Tuning a minibinder against an alphaproteobacterial membrane protein

The target is a membrane protein from Alphaproteobacteria.

Target sequence: MVAHGNQRNKWRREAFIEAYGPGRFTIGDRVINGALLVLPDRWIPLDVAKFDHLDEDILTAIKPLMDGLDILLIGTGASMALIPGYVREWALAAHMSMDPMDSGAAARTFNVLLSEERRVAALLFPV

Starting binder sequence: DIELLEYYKGALMFVVRLLKELKRRVKKSGKPPSKKNRKRLKVLSEEARHRKKLYEKYAKKLAQ

In silico complex, binder last:
Amino acid sequence: MVAHGNQRNKWRREAFIEAYGPGRFTIGDRVINGALLVLPDRWIPLDVAKFDHLDEDILTAIKPLMDGLDILLIGTGASMALIPGYVREWALAAHMSMDPMDSGAAARTFNVLLSEERRVAALLFPV
Amino acid sequence: DIELLEYYKGALMFVVRLLKELKRRVKKSGKPPSKKNRKRLKVLSEEARHRKKLYEKYAKKLAQ
Repeated sequence: MVAHGNQRNKWRREAFIEAYGPGRFTIGDRVINGALLVLPDRWIPLDVAKFDHLDEDILTAIKPLMDGLDILLIGTGASMALIPGYVREWALAAHMSMDPMDSGAAARTFNVLLSEERRVAALLFPV
Repeated sequence: DIELLEYYKGALMFVVRLLKELKRRVKKSGKPPSKKNRKRLKVLSEEARHRKKLYEKYAKKLAQ
């Protein structure tokens, strides 16, 4: 089922993260290279692959997609990294709790929260 | 870096809160946890144990 919202495709494929490894994530049956924003029902690739290359332009571009979400998980890669102030300020302005962790932890936690139908997104940088 | 240690502590506290909230919901139901909730409890418990080990490992590194 790849189509959404028409007469014969009445159920949706949720964006569960099935696997992760160096440089990539698997969502459903798709392998995605690089970093991504994962939403409850879809994912959006980012133009950068490393957490250090995240910038305000990327955050501005994804801001409209965060409407109605409460929790942002940030997977910073193989290990925990410090969150720059502009990212923290952006999340506060969007009224979201922001929870940084390694990307494996973020992926596993996202799946639990999604299964509970929580309003969660994950900003994930590959290991 | 002490700021990064606080991040590890925060990540641990976050998953512990999720686990406590789920346990509370299951207890209020008065019934054994559903199959879905048993899986969620297992994953969250494993995450809590893992993040506790990460926090403790980093705290030891800073003490050296």

All structures here are computed, and each binding outcome is a prediction drawn from a modeled interface, not a measurement.

Problem: The binder's E3, in helix 1, rests against target L82, while H50, in helix 2, only grazes target R108. What do the replacements E3Q and H50R do?

Solution: Predicted affinity increases, and this design becomes the current lead. Q3 still touches L82, and R50 lies against R108. Bringing positive charges together is usually unfavorable, so the contacts do not readily explain the gain.

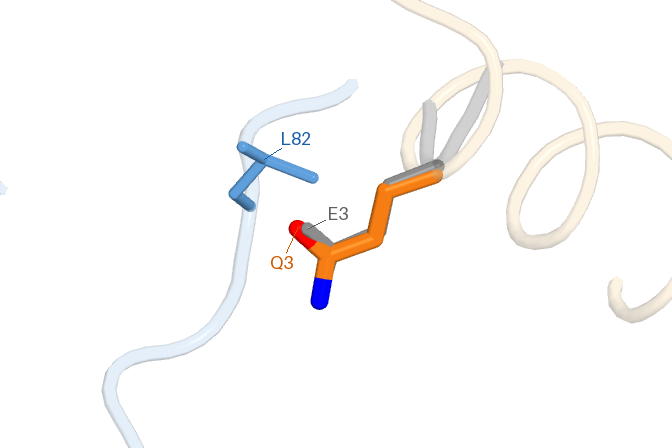
E3Q beside target L82, with the old side chain gray, the new one orange and the target blue. These views use one predicted model apiece and draw its polar contacts as dashes; a bond that most other predictions lack is treated as absent in the text.

Problem: Binder F14 sits against target L73, D99 and M101, and binder R51 hydrogen bonds to target T109. How does a design with F14Y and R51F fare?

Solution: It is predicted to bind far more weakly, and no reliable pose emerges. Burying a hydroxyl beside greasy side chains could be costly, as could a phenyl ring at position 51.

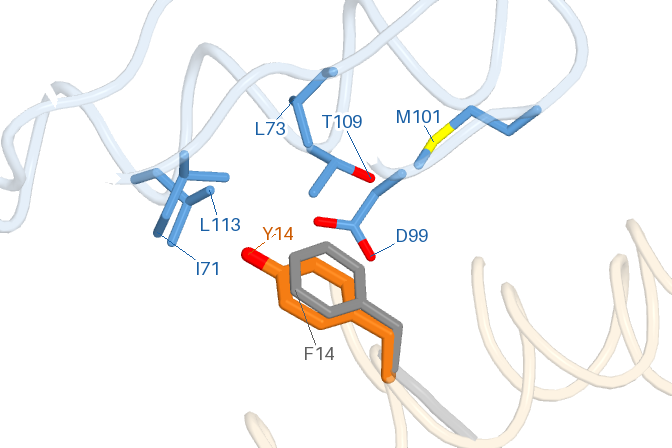
F14Y overlaid on the earlier pose, with target I71, L73, D99 and M101.

Problem: Binder Q3 touches target L82. Binder Y7 contacts target M80, A81, L82, I83 and P100, and hydrogen bonds to R88 and the I83 backbone. What follows from Q3E and Y7F?

Solution: Predicted binding is essentially unchanged, so the current lead stays. E3 touches L82, and F7 retains M80, L82, I83 and P100 without the hydrogen bonds. The ring's packing may be enough to hold this site.

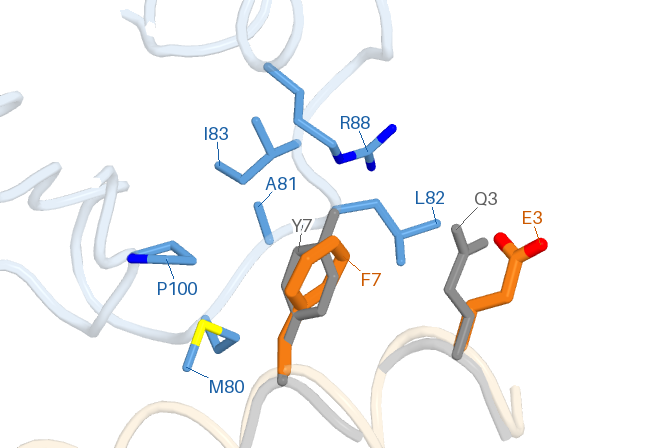
Y7F and Q3E among target M80, L82, I83, R88 and P100.

Problem: Binder E21 forms a salt bridge with target R118. Binder R40 lies along target V112, S115 and E116, hydrogen bonding to the side chain and backbone of S115. What happens with E21D and R40A?

Solution: The pair is predicted to weaken binding. D21 has no stable partner, and A40 only brushes V112 and E116. Both shorter side chains probably lack the necessary reach, and a new hydrogen bond from binder K36 to the S115 backbone apparently cannot compensate.

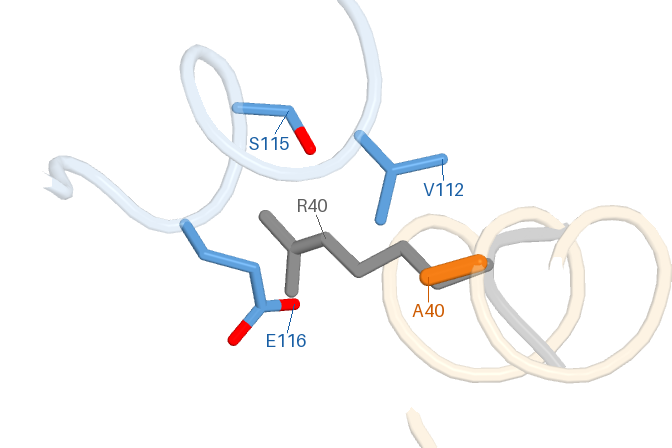
R40A with target V112, S115 and E116.

Problem: Binder Y8 leans on target M80, while binder E47 touches target A105 and forms a salt bridge with R108. What is the effect of Y8L and E47Q?

Solution: Predicted affinity decreases sharply, with no dependable pose. Glutamine keeps roughly the shape of glutamate but lacks its charge, so losing the salt bridge is a plausible cause. Removing the ring beside M80 may matter too.

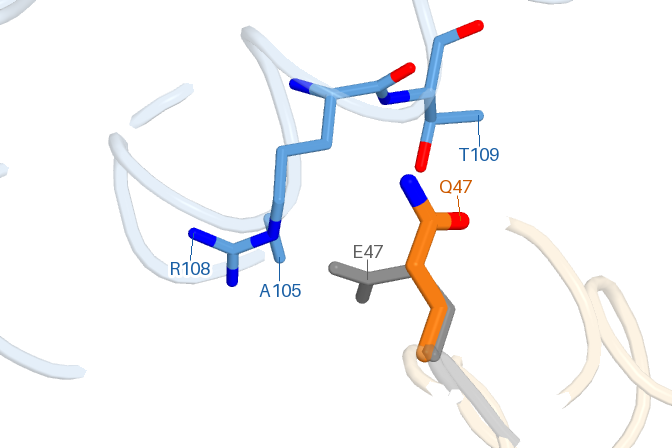
E47Q overlaid on the earlier pose, with target A105, R108 and T109.

Problem: Binder L4 nestles against target M80, A81 and L82, and binder R50 lies beside target R108. How do L4V and R50I affect the design?

Solution: Predicted binding is greatly reduced, and the binder's placement becomes uncertain. Valine and isoleucine both branch next to the backbone, which helices tend to disfavor, and valine may also be too short for the M80 patch.

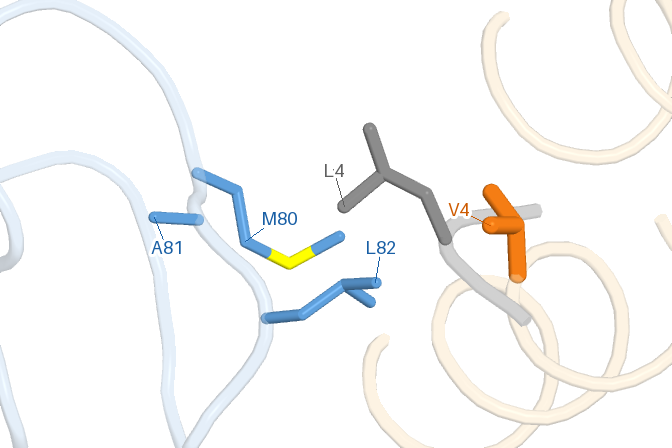
L4V with target M80, A81 and L82.

Problem: Binder L22 makes only glancing contact with target E116, whereas binder E47 pairs with target R108. What comes of L22Y and E47R?

Solution: This design is predicted to bind much more weakly and has no trustworthy pose. Reversing the charge at position 47 likely turns attraction to R108 into repulsion, although the bulkier Y22 could contribute.

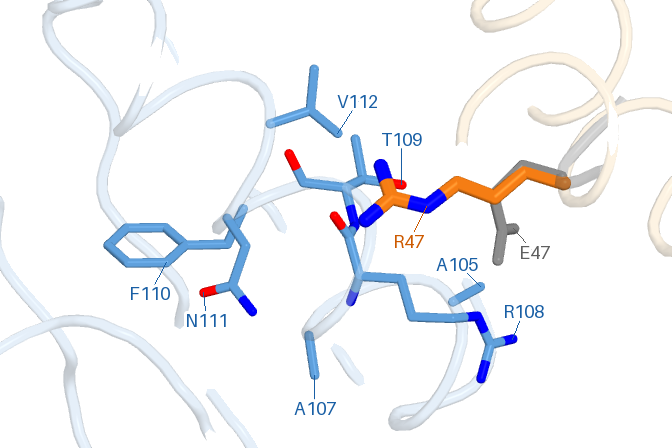
E47R overlaid on the earlier pose, with target A105, R108, T109 and V112.

Problem: Binder R25 forms a salt bridge with target E116, and binder V43 meets target V112. What if the design carries R25Y and V43M?

Solution: Predicted affinity decreases. Y25 touches target H4 instead of pairing with E116, while M43 still meets V112. The missing salt bridge may be responsible, though a flexible methionine could carry its own cost.

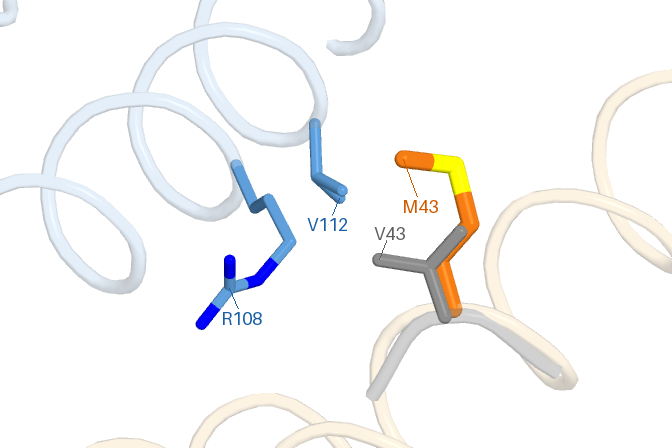
V43M with target R108 and V112.

Problem: Binder Q3 touches target L82, and binder Y7 spans the target's M80 to I83 loop, R88 and P100. Where do Q3F and Y7V take the design?

Solution: They are predicted to weaken binding substantially. F3 scarcely reaches L82, and V7 keeps only M80 and P100. Target M101 also exchanges its contact with binder F14 for one with R51. Since the F7 design tolerates losing the hydrogen bonds, the likelier trouble is that valine gives up much of the packing as well.

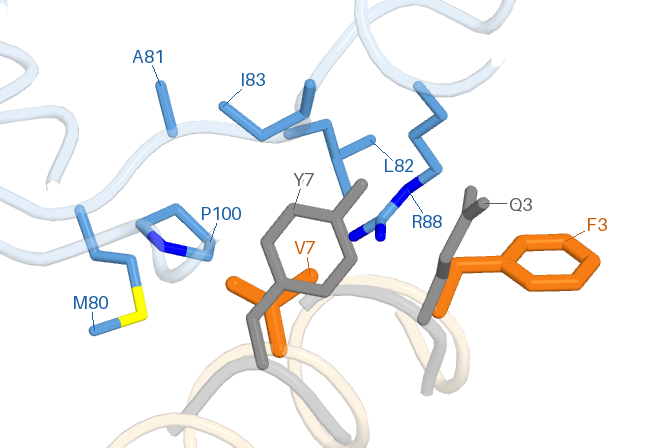
Y7V and Q3F among target M80, L82, I83, R88 and P100.

Problem: Binder R40 hydrogen bonds to target S115, and binder R50 sits by the similarly charged target R108. What results from R40Y and R50E?

Solution: Predicted affinity decreases steeply, leaving no reliable pose to inspect. A glutamate near R108 looks attractive on charge alone, so suspicion falls on tyrosine failing to reproduce arginine's bonds to S115. The two effects cannot be separated here.

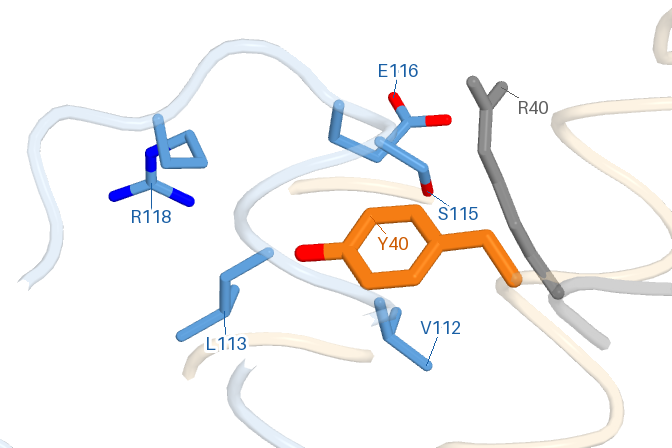
R40Y with target V112, S115, E116 and R118.

Problem: Binder L44 rests on target V112, a helical turn from E47 and its salt bridge to target R108. How does the design respond to L44Q and E47P?

Solution: Predicted binding is severely reduced, and the pose is unresolved. Proline removes the negative charge and probably distorts helix 2, while glutamine puts a polar group at a hydrophobic contact.

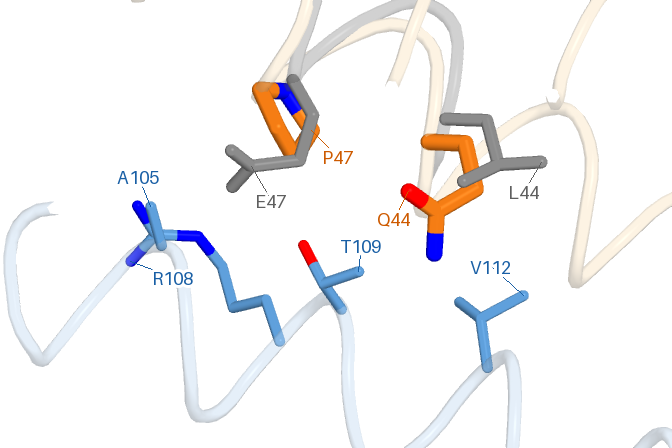
E47P and L44Q overlaid on the earlier pose, with target A105, R108, T109 and V112.

Problem: Binder Y7 lies against the target's M80 loop and bonds to I83 and R88, while binder R51 bonds to target T109. What do Y7Q and R51H bring?

Solution: The design is predicted to bind more tightly and becomes the current lead, retaining Q3 and R50. Q7 touches M80, L82, I83 and P100, preserves tyrosine's hydrogen bonds and adds one to the target's A81 backbone. H51 settles against target M101. Meanwhile, binder Q3, L4 and E47 lose touch with target L82, A81 and A105, respectively. Glutamine's amide can both donate and accept hydrogen bonds, which may suit the loop's backbone, but H51 could share the credit.

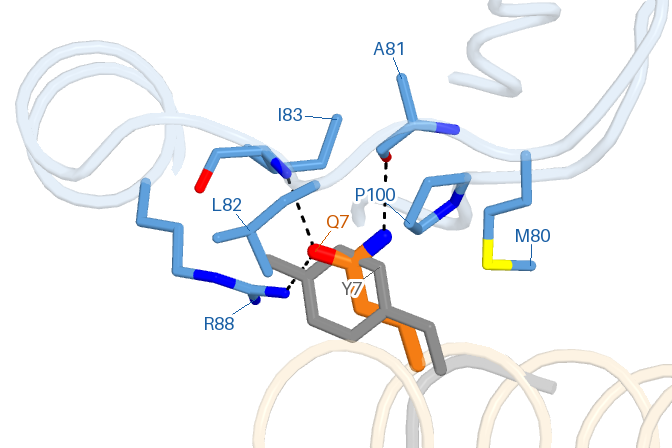
Y7Q with target M80, A81, L82, I83, R88 and P100.

Problem: Binder Q7 now bonds to target A81, I83 and R88, and binder L44 touches target V112. What happens with Q7R and L44R?

Solution: Predicted affinity decreases greatly, with no credible pose. R7 may be repelled by R88, and R44 brings charge to a greasy contact, so either could be responsible.

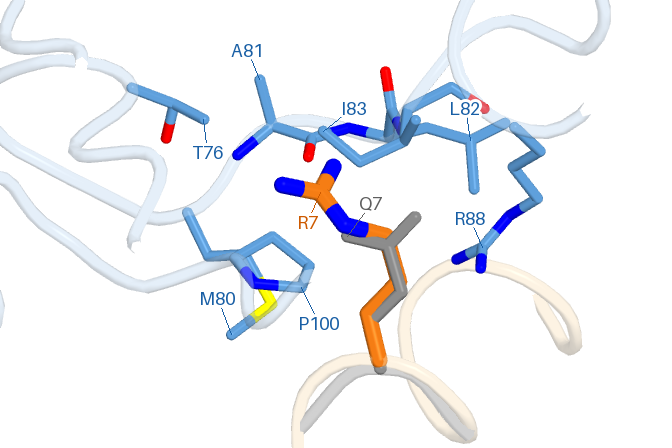
Q7R overlaid on the earlier pose, with target M80, A81, I83 and R88.

Problem: Binder V43 contacts target V112, and binder R50 remains near target R108. How do V43L and R50A compare with the current lead?

Solution: Predicted binding is about the same, and neither replacement is kept. L43 maintains the V112 contact, while A50 has no lasting partner. This suggests that position 43 accepts a slightly larger hydrophobic residue and that R50 is dispensable.

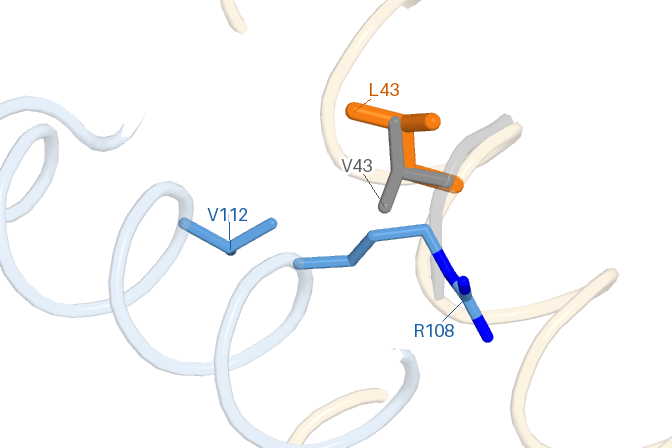
V43L with target R108 and V112.

Problem: Binder L18 lies against target L113, and binder L44 against target V112. What is the outcome of L18I and L44K?

Solution: The design is predicted to bind far more weakly and cannot be placed with confidence. Lysine's charge probably suits V112 poorly, though the different branching of I18 may also interfere.

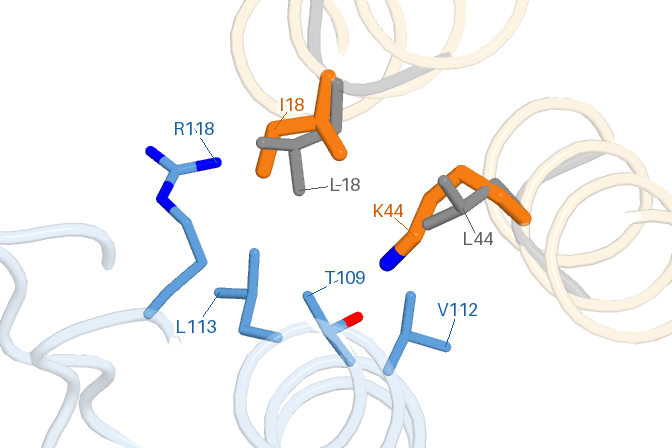
L18I and L44K overlaid on the earlier pose, with target T109, V112, L113 and R118.

Problem: Binder L4 touches target M80 and L82, and binder E47 pairs with target R108. What do L4W and E47W do?

Solution: They are predicted to weaken binding drastically, and no convincing pose appears. Tryptophan cannot supply the salt bridge, and its large ring system may crowd either site.

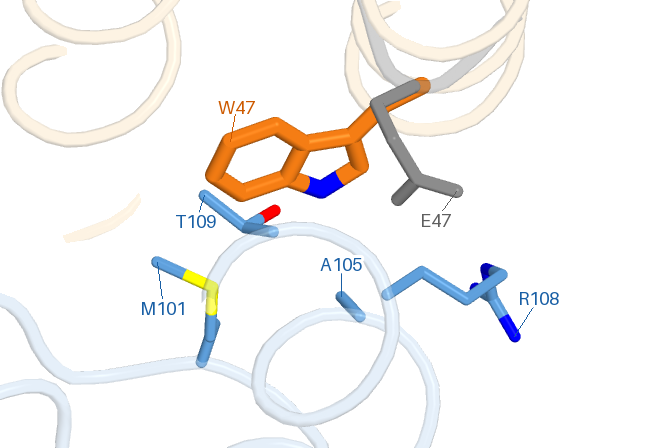
E47W overlaid on the earlier pose, with target M101, A105, R108 and T109.

Problem: Neither P32, in the binder's loop, nor K36, in its second helix, has a consistent target contact. What follows from P32K and K36L?

Solution: Predicted affinity holds roughly level, and the current lead stays. Neither new residue engages the target consistently, which probably explains why such different chemistry is tolerated.

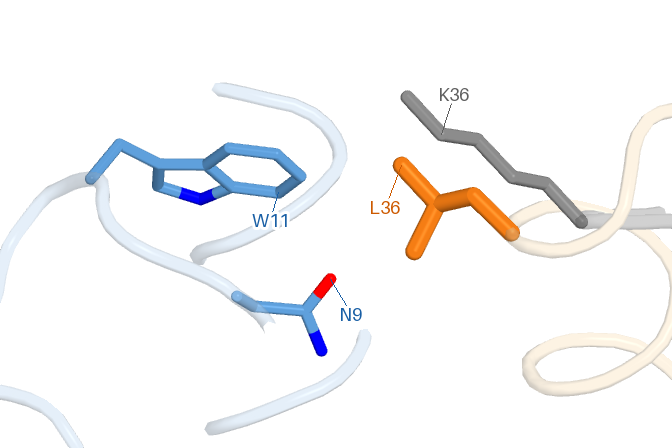
K36L with target N9 and W11.

Problem: In the current lead, F14 sits against target I71, L73, D99 and M101, and L18 meets target L113. How does a design with F14P and L18I fare?

Solution: Predicted binding is strongly reduced. P14 retains only D99, while I18 still reaches L113. Binder L4 loses target M80, although Q3 and E47 regain target L82 and A105. Proline is the likelier cause, because it removes the aromatic packing and may bend helix 1, but I18 is not cleared.

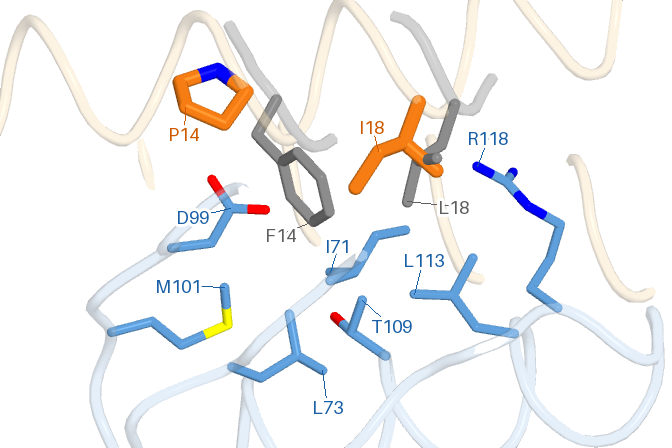
F14P and L18I with target I71, L73, D99, M101 and L113.

Problem: Binder R25 pairs with target E116, and binder L44 touches target V112. What comes of R25K and L44W?

Solution: Predicted binding is effectively unchanged, so the current lead stands. K25 loses the salt bridge, but W44 spreads across target T109, V112 and L113 and hydrogen bonds to E116. Binder L4 also regains target A81, and binder R50 forms a salt bridge with target D102. These gains may offset the loss at position 25.

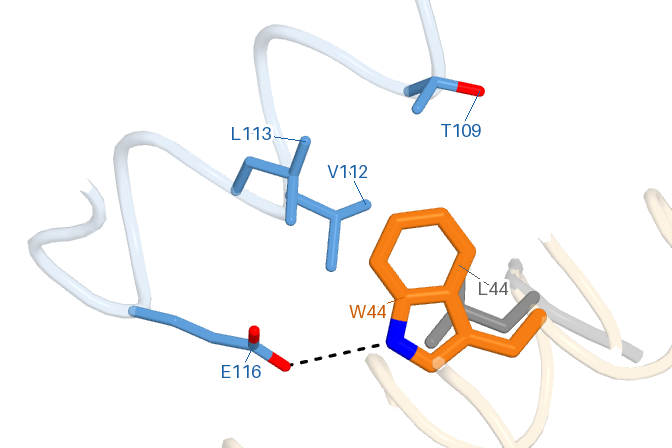
L44W with target T109, V112, L113 and E116.

The best design overall carries E3Q, Y7Q, H50R and R51H. Its modeled interface is confident, and it is predicted to bind much more tightly than the starting binder.

Final binder sequence: DIQLLEQYKGALMFVVRLLKELKRRVKKSGKPPSKKNRKRLKVLSEEARRHKKLYEKYAKKLAQ

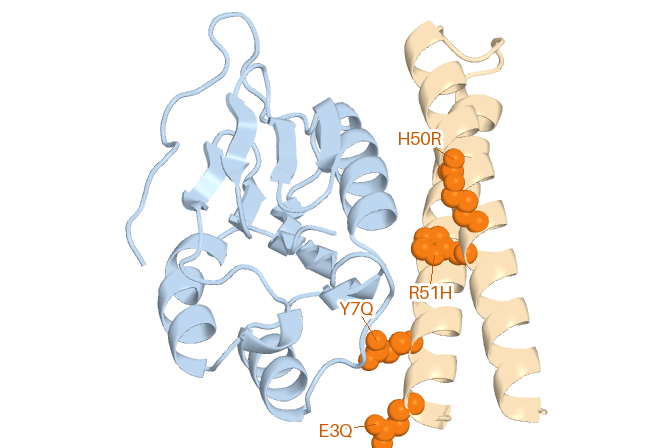
The final complex, with the target pale blue, the binder pale orange and the side chains that differ from the start as orange spheres.

On the binder's first helix, the predictions favor hydrophobic coverage: L4 and Y8 at the target's M80 loop, F14 on the patch around L73 and M101, and L18 against L113. Position 7 appears to need enough reach to lie along that loop. An aromatic ring serves, and the best design uses a glutamine that bonds to the loop backbone and R88, together with H51 on helix 2 against target M101.

Elsewhere, the predictions favor hydrophobic residues at binder positions 43 and 44 over target V112, with room for leucine and tryptophan, respectively. They also favor long, charged side chains matched to target partners: E47 with R108, R40 with S115, and possibly R25 with E116 and E21 with R118. Binder positions 3, 32, 36 and 50 accept at least some variation.

The predictions argue against replacing E47, putting glutamine or a positive charge at position 44, shrinking positions 4 or 7 to valine, altering F14 or R40, and placing proline within either helix. Because every design changes two residues at once, each of these preferences remains an inference.